The target is the HicB-like antitoxin of toxin-antitoxin system domain-containing protein.

Target sequence: MRFTAVITKEGKWYIAHCVELGVVSQGRTIEEAQANLKEAVELYIESFGREDLPESSCEVILYPFEVAI

Starting nanobody, numbered sequentially along the chain: QVQLQESGGGLVQAGGSLTLSCAVSGLSLRALGVGWFRQAPGKEREFVAAINGRDGSTYYTDSVKGRFTISRDNAKNTVFLQMNSLKPEDTAVYYCAALPGYLEGFLDRESYYNYWGQGTQVTVSS

This is the structural model for those sequences.
């Protein structure tokens, strides 16, 4: 299965978000945050029965936009 | 279906104790961080305590530290909030919430929590 990670930096931490599942993790480097997210996603999927997983692949589009504030 | 069900709320005298429970169904606690939030009348909902699903590390807001203890029982798939030395200021609706994954910080951010219970009322009289 293929998933999409969005990584943000917050202070000294990189926060990794799995867009498709809403799973989060963190690391001190991008590589660590990604590895921790993969582990968290694997555990999250394992915690359901297989019948409860979303079957449809969702299309993820990353679309930057601006607002005036 | 993932569901969170709180119980154990009620009326208690100041200085008393209560234990709240959050039973989780449809998903194993080991995949989840679980937090307690509370909302007093006329106030915004605020973070109280959280427990990390992976290693069981606990986190508390300053106003409850030393009085409240969060714990879990993985066999029962249930998280507990032991509230001691209760004060009238602790009066609120208490919500159990869960996030999938592993966070060490940022557990006070409601936006990370995908699953929410219905809330249970705690009233502390003087």
């Amino acid at each position: 299965m293929r998933f999409t990670a969005v990584i943000t930096k917050e202070g000294k931490w990189y926060i990794a978000h799995c867009v498709e599942l809403g799973v989060v993790s963190q690391g001190r480097t991008i590589e660590e945050a990604q590895a921790n997210l993969k582990e968290a996603v694997e555990l999250y999927i394992e915690s359901f029965g297989r019948e409860d997983l979303p079957e449809s692949s969702c299309e993820v589009i990353l679309y930057p936009f601006e607002v005036a504030i | 279906q993932v569901q969170l069900q709180e119980s154990g709320g009620g009326l208690v005298q100041a200085g008393g104790s209560l234990t709240l429970s959050c039973a989780v169904s449809g998903l194993s606690l080991r995949a989840l961080g679980v937090g307690w939030f509370r909302q007093a009348p006329g106030k915004e909902r605020e973070f109280v305590a959280a427990i990390n699903g992976r290693d069981g590390s606990t986190y508390y807001t300053d106003s409850v530290k030393g009085r409240f203890t969060i714990s879990r029982d993985n066999a029962k798939n249930t998280v507990f909030l032991q509230m001691n030395s209760l004060k009238p200021e602790d009066t609120a609706v208490y919500y159990c919430a869960a996030l999938p994954g592993y966070l060490e910080g940022f557990l006070d951010r409601e936006s990370y929590y995908n699953y929410w219970g219905q809330g249970t009322q705690v009233t502390v009289s003087s």

Every structure and every effect on binding described here is computed rather than measured.

The first edit, G101I in the binder's CDR3 loop, greatly weakens predicted affinity. Gly101 lies just within reach of target Val23, Val24 and Ala40, and with isoleucine there the nanobody cannot be placed reliably. The site probably lacks room for a branched side chain, or the loop needs a backbone shape that glycine allows.

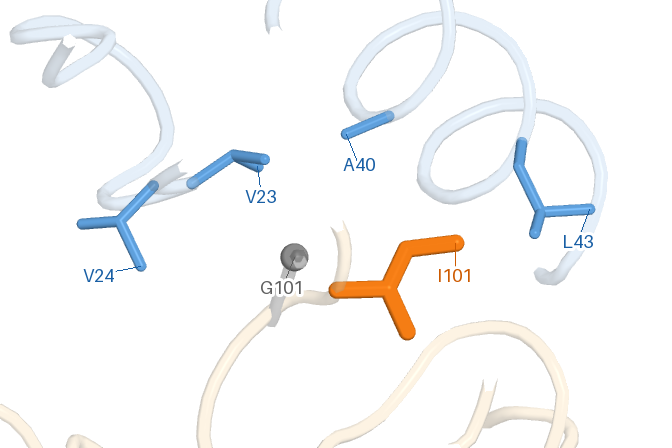
G101I laid onto the parent's pose near target Val23, Val24 and Ala40, with the old side chain gray, the new one orange and target residues blue. Dashes in these pictures mark polar contacts in a single prediction; some don't hold up in repeat predictions, and the text doesn't count them.

With Y102S in place in CDR3, predicted binding is about the same as for the parent sequence. Serine gives up the ring's contact with target Ala40 but keeps the main-chain hydrogen bond to target Val24, while binder Ser28 gains a main-chain bond to target Ser47. Loss and gain may cancel, and the edit is not kept.

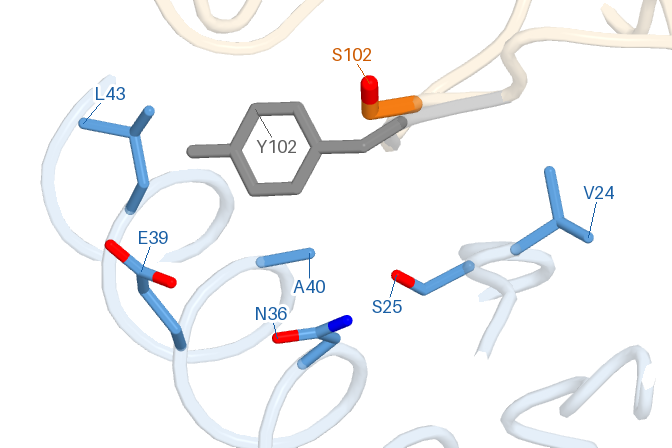
Y102S beside target Val24, Glu39, Ala40 and Leu43.

Compared with the parent sequence, the L103F/E104M variant is predicted to bind far more weakly. In CDR3, Leu103 rests against target Ile15, Val24, Ser25 and Gln26, and the backbone of binder Glu104 hydrogen-bonds to that glutamine. The variant has no dependable binding mode. Phenylalanine may fit these strands poorly, but either edit could be responsible.

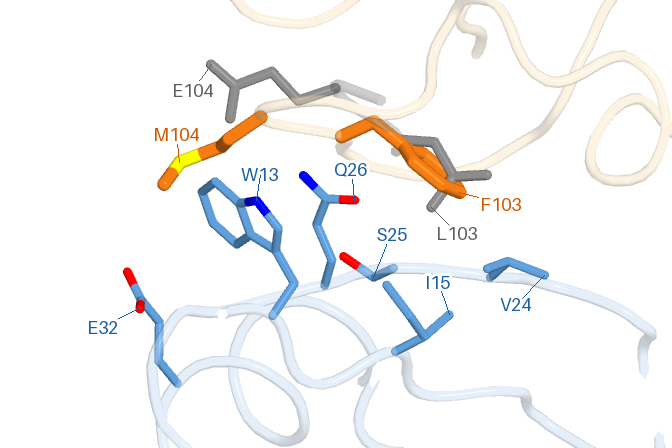
L103F and E104M near target Trp13, Ile15, Val24 and Gln26.

Pairing R30N in CDR1 with N114L in CDR3 leaves predicted affinity essentially as it is. Binder Arg30 leans on target Leu43, which the shorter asparagine only grazes. Binder position 114 is marginal either way, brushing target Leu21 and Gly22 before and only Leu21 after. Neither edit is retained.

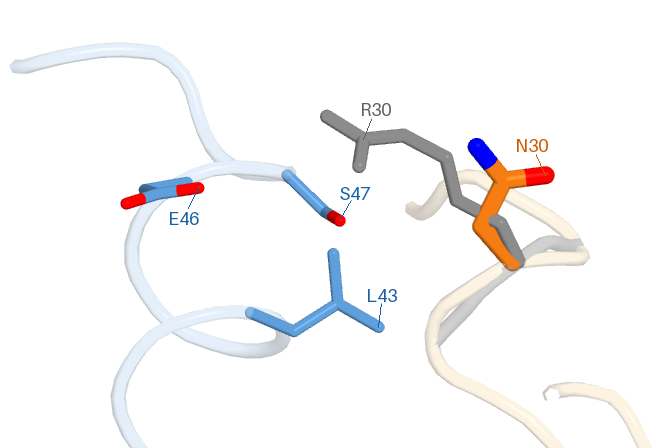
R30N beside target Leu43, Glu46 and Ser47.

With S28D in CDR1 and L99P in CDR3, modelled binding is far weaker than for the parent sequence. Binder Ser28 and Leu99 only skim target Ser47 and Val24, respectively, so lost contacts hardly explain why no convincing complex emerges. Proline may distort the CDR3 backbone, although the new charge cannot be ruled out.

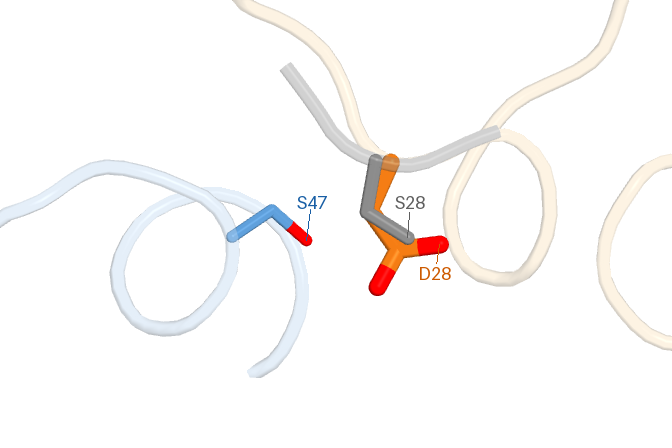
S28D laid onto the parent's pose, next to target Ser47.

Against the parent sequence, the L27I/L103R variant is expected to bind much more weakly. Leu27 in CDR1 covers Tyr44, Ser47 and Phe48 on the target helix, while binder Leu103 covers the strands. After the edits, the binder's placement is uncertain. A charged arginine plausibly suits target Ile15 and Val24 poorly, though its effect is not isolated.

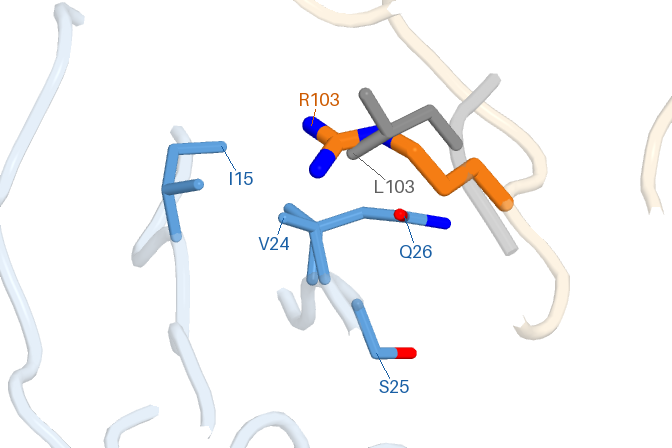
L103R among target Ile15, Val24, Ser25 and Gln26.

The edit E104S leaves computed affinity about where it was. The binder's backbone still hydrogen-bonds to target Gln26, and serine adds a side-chain bond to the same residue. Such a bond may merely replace one to water. The starting design remains the parent sequence.

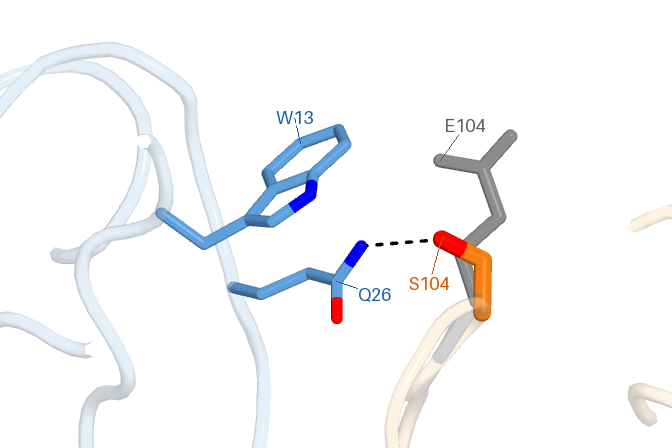
E104S beside target Trp13 and Gln26.

With P100K and Y102W in CDR3, predicted binding is stronger than for the parent sequence. Lys100 preserves proline's contacts with target Val23 and Tyr44, adds Gly22, and hydrogen-bonds to the backbone of target Leu21. The broader ring of Trp102 extends from Ala40 to Glu39 and Leu43 on the target helix. Both positions keep their main-chain bonds to target Val24.

The wider coverage appears to outweigh the loss of binder Val2's contact with target Phe48 and binder Tyr115's hydrogen bond to target Tyr44. The edits cannot be credited separately, and both enter the parent sequence.

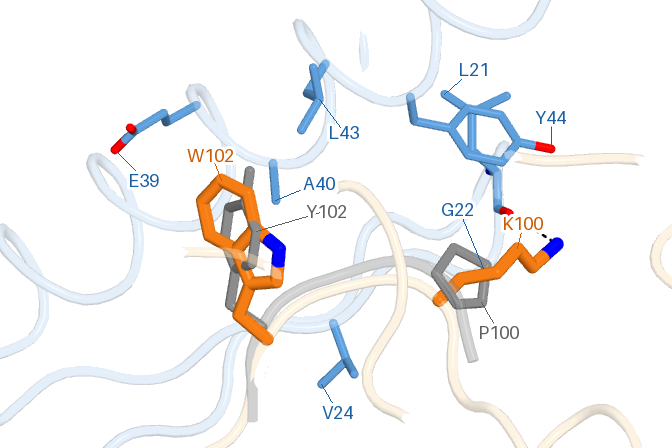
P100K and Y102W with target Leu21, Gly22, Val24, Glu39, Ala40, Leu43 and Tyr44.

Relative to this new parent sequence, the L27F/F106Y variant is predicted to bind more weakly. Binder Phe27 still meets target Tyr44 and Phe48 but loses Ser47. In CDR3, Tyr106 keeps phenylalanine's contacts with target Glu10, Trp13 and Ile15 and adds a hydrogen bond to the Glu10 backbone. That bond does not rescue the pair, and which edit does the harm is unclear.

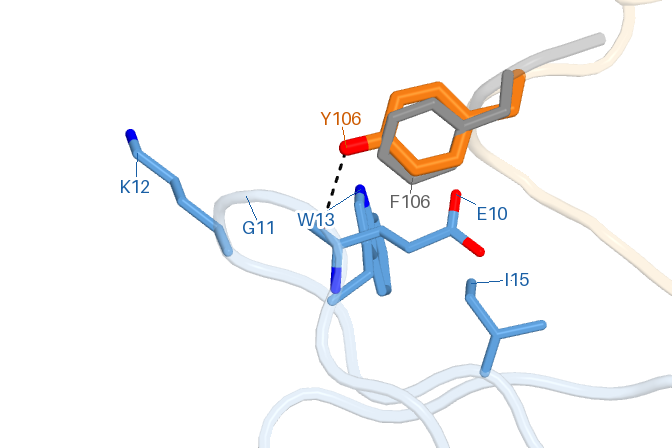
F106Y beside target Glu10, Trp13 and Ile15.

Combining L99Y with E104F improves predicted affinity. Binder Tyr99 settles against target Val24, which leucine scarcely reached. Phe104, like the parent's glutamate, touches target Trp13 and bonds through its backbone to target Gln26, but an aromatic ring may be a better partner for tryptophan. Elsewhere, the backbone of binder Trp102 gains a bond to target Ser25, while binder Ala31 and Tyr112 lose contact with target Leu43 and His17, respectively. Both edits are carried forward.

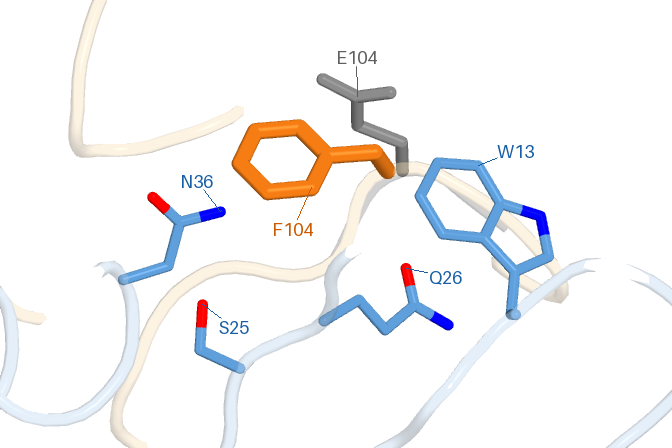
E104F near target Trp13, Ser25 and Gln26.

With S28P and F106V in place, modelled binding roughly matches that of the parent sequence. Binder Pro28 sits against target Ser47 as binder Leu27 releases it. Val106 retains target Trp13, loses Glu10 and Ile15, and forms a backbone bond to target Gln26, which the binder's Phe104 now also lies against. These exchanges seem to balance, and neither edit is kept.

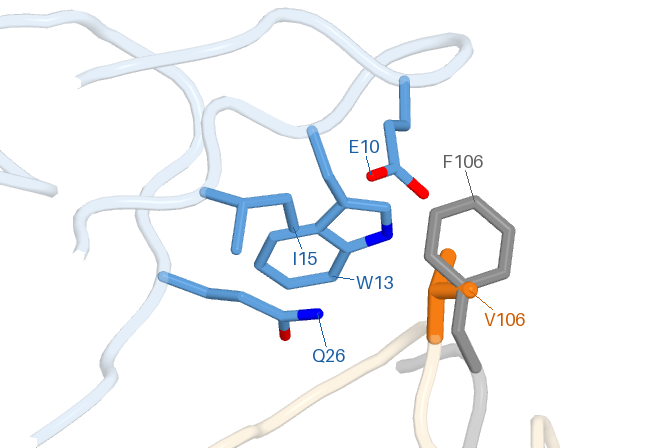
F106V with target Glu10, Trp13, Ile15 and Gln26.

Set against the parent sequence, the K100N/F104Q variant is computed to bind far more weakly. Binder Asn100 holds on to target Val23, Val24 and Tyr44 but loses Gly22 and the bond to Leu21, probably for lack of reach. Binder Gln104 keeps the contacts with target Trp13 and Gln26, though without an aromatic face. Binder Ala31 and Tyr112 recover their earlier contacts, yet this does not compensate. Either edit may contribute to the drop.

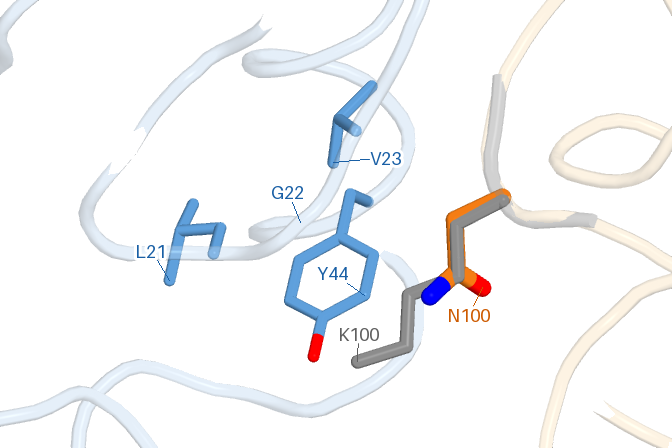
K100N among target Leu21, Gly22, Val23 and Tyr44.

Together, G26S and F104N weaken predicted affinity. Position 26 in CDR1 only brushes target Phe48, whether glycine or serine. Binder Asn104 keeps the backbone bond to target Gln26 but no longer reaches Trp13, which makes the missing ring the likelier cause.

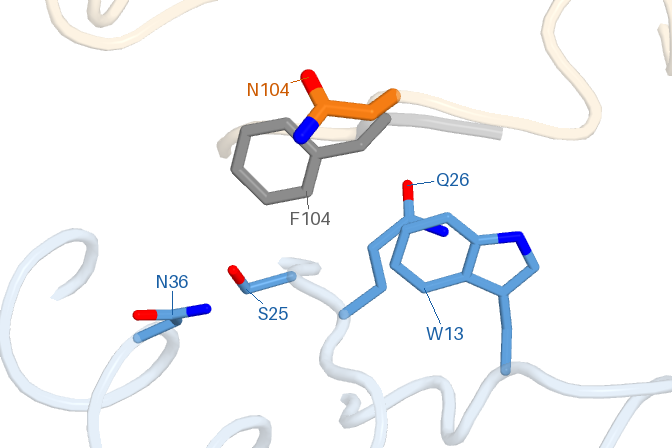
F104N near target Trp13, Ser25 and Gln26.

With F104H and F106S in place, expected binding is much weaker than for the parent sequence. Binder His104 keeps phenylalanine's contacts, but Ser106 leaves target Trp13 and Ile15 and hardly reaches Glu10. Binder Ala31 and Leu103 pick up target Leu43 and Ile15, respectively, while binder Leu27 loses target Ser47. The pair probably strips too much nonpolar surface from around target Trp13.

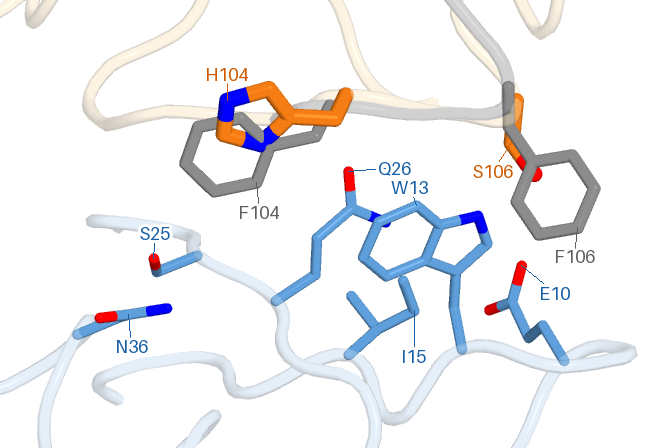
F104H and F106S with target Glu10, Trp13, Ile15 and Gln26.

Compared with the parent sequence, the W102Y/Y112F variant is predicted to bind less tightly. Binder Tyr102 gains a main-chain bond to target Gln26 but falls short of Leu43. In CDR3, Phe112 lies against target Ile15, His17 and Val24 but lacks the hydroxyl that bonded to target Glu10. Either loss could account for the decline.

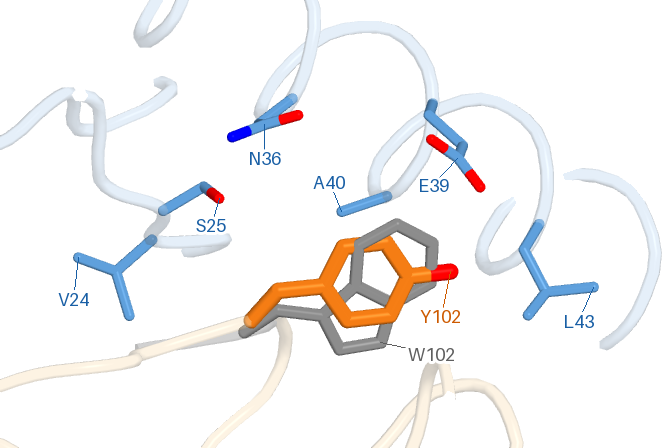
W102Y beside target Val24, Glu39, Ala40 and Leu43.

The single edit F106L improves predicted affinity. Leucine keeps contact with target Glu10 and Trp13 and gives up Ile15, so the contacts alone do not explain the gain. A smaller, still nonpolar side chain may fit more comfortably here. The edit joins the parent sequence.

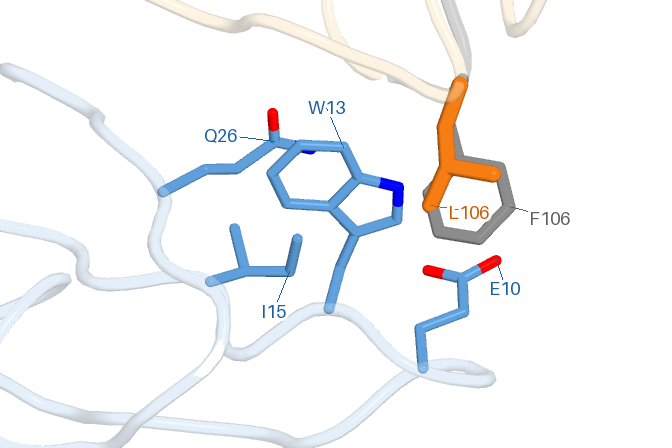
F106L with target Glu10, Trp13, Ile15 and Gln26.

With G26R and L27V in CDR1, computed binding is about the same as for the parent sequence. Arg26, like glycine, only grazes target Phe48. The shorter Val27 keeps target Tyr44 but loses Phe48, perhaps offset by a new contact between binder Ala31 and that tyrosine. Neither edit is adopted.

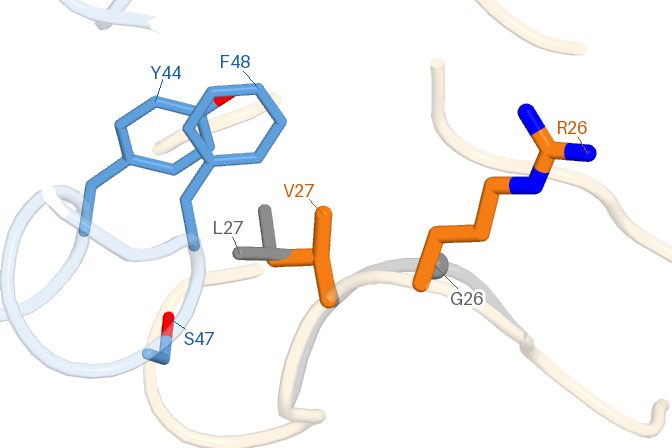
G26R and L27V near target Tyr44, Ser47 and Phe48.

The best design overall carries L99Y, P100K, Y102W, E104F and F106L. It is predicted to bind far better than the starting nanobody, through an interface modelled with confidence.

Final sequence: QVQLQESGGGLVQAGGSLTLSCAVSGLSLRALGVGWFRQAPGKEREFVAAINGRDGSTYYTDSVKGRFTISRDNAKNTVFLQMNSLKPEDTAVYYCAAYKGWLFGLLDRESYYNYWGQGTQVTVSS

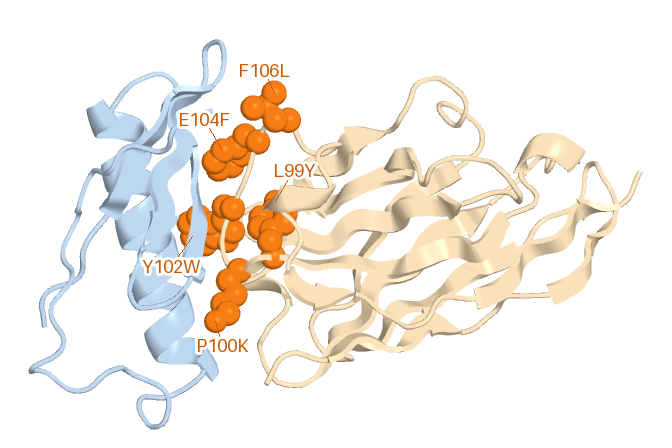
The final complex, with the target pale blue, the binder pale orange and side chains that differ from the start as orange spheres.

For this target, the predictions favor a CDR3 whose backbone hydrogen-bonds along the target strand from Val24 to Gln26 while its side chains cover the surrounding surface. Binder Tyr99 and Leu103 lie against that strand. A long hydrogen-bond donor at binder position 100 reaches target Leu21, and a broad aromatic at 102 spans target Glu39, Ala40 and Leu43. Around target Trp13, nonpolar side chains fare best, with phenylalanine at binder position 104 and leucine at 106. Of the retained edits, only F106L shows its benefit in isolation.

Around this core, the favored design keeps salt bridges from binder Arg54 to target Glu39 and from binder Arg109 to target Glu10, which also accepts a hydrogen bond from binder Tyr112. CDR1 tolerates several changes, with leucine or valine at position 27 meeting target Tyr44.

The predictions argue against isoleucine in place of binder Gly101. Less certainly, because the evidence comes from paired edits, they also disfavor proline at binder position 99, asparagine at 100, phenylalanine or arginine at 103, and polar replacements for the nonpolar side chains at 104 and 106.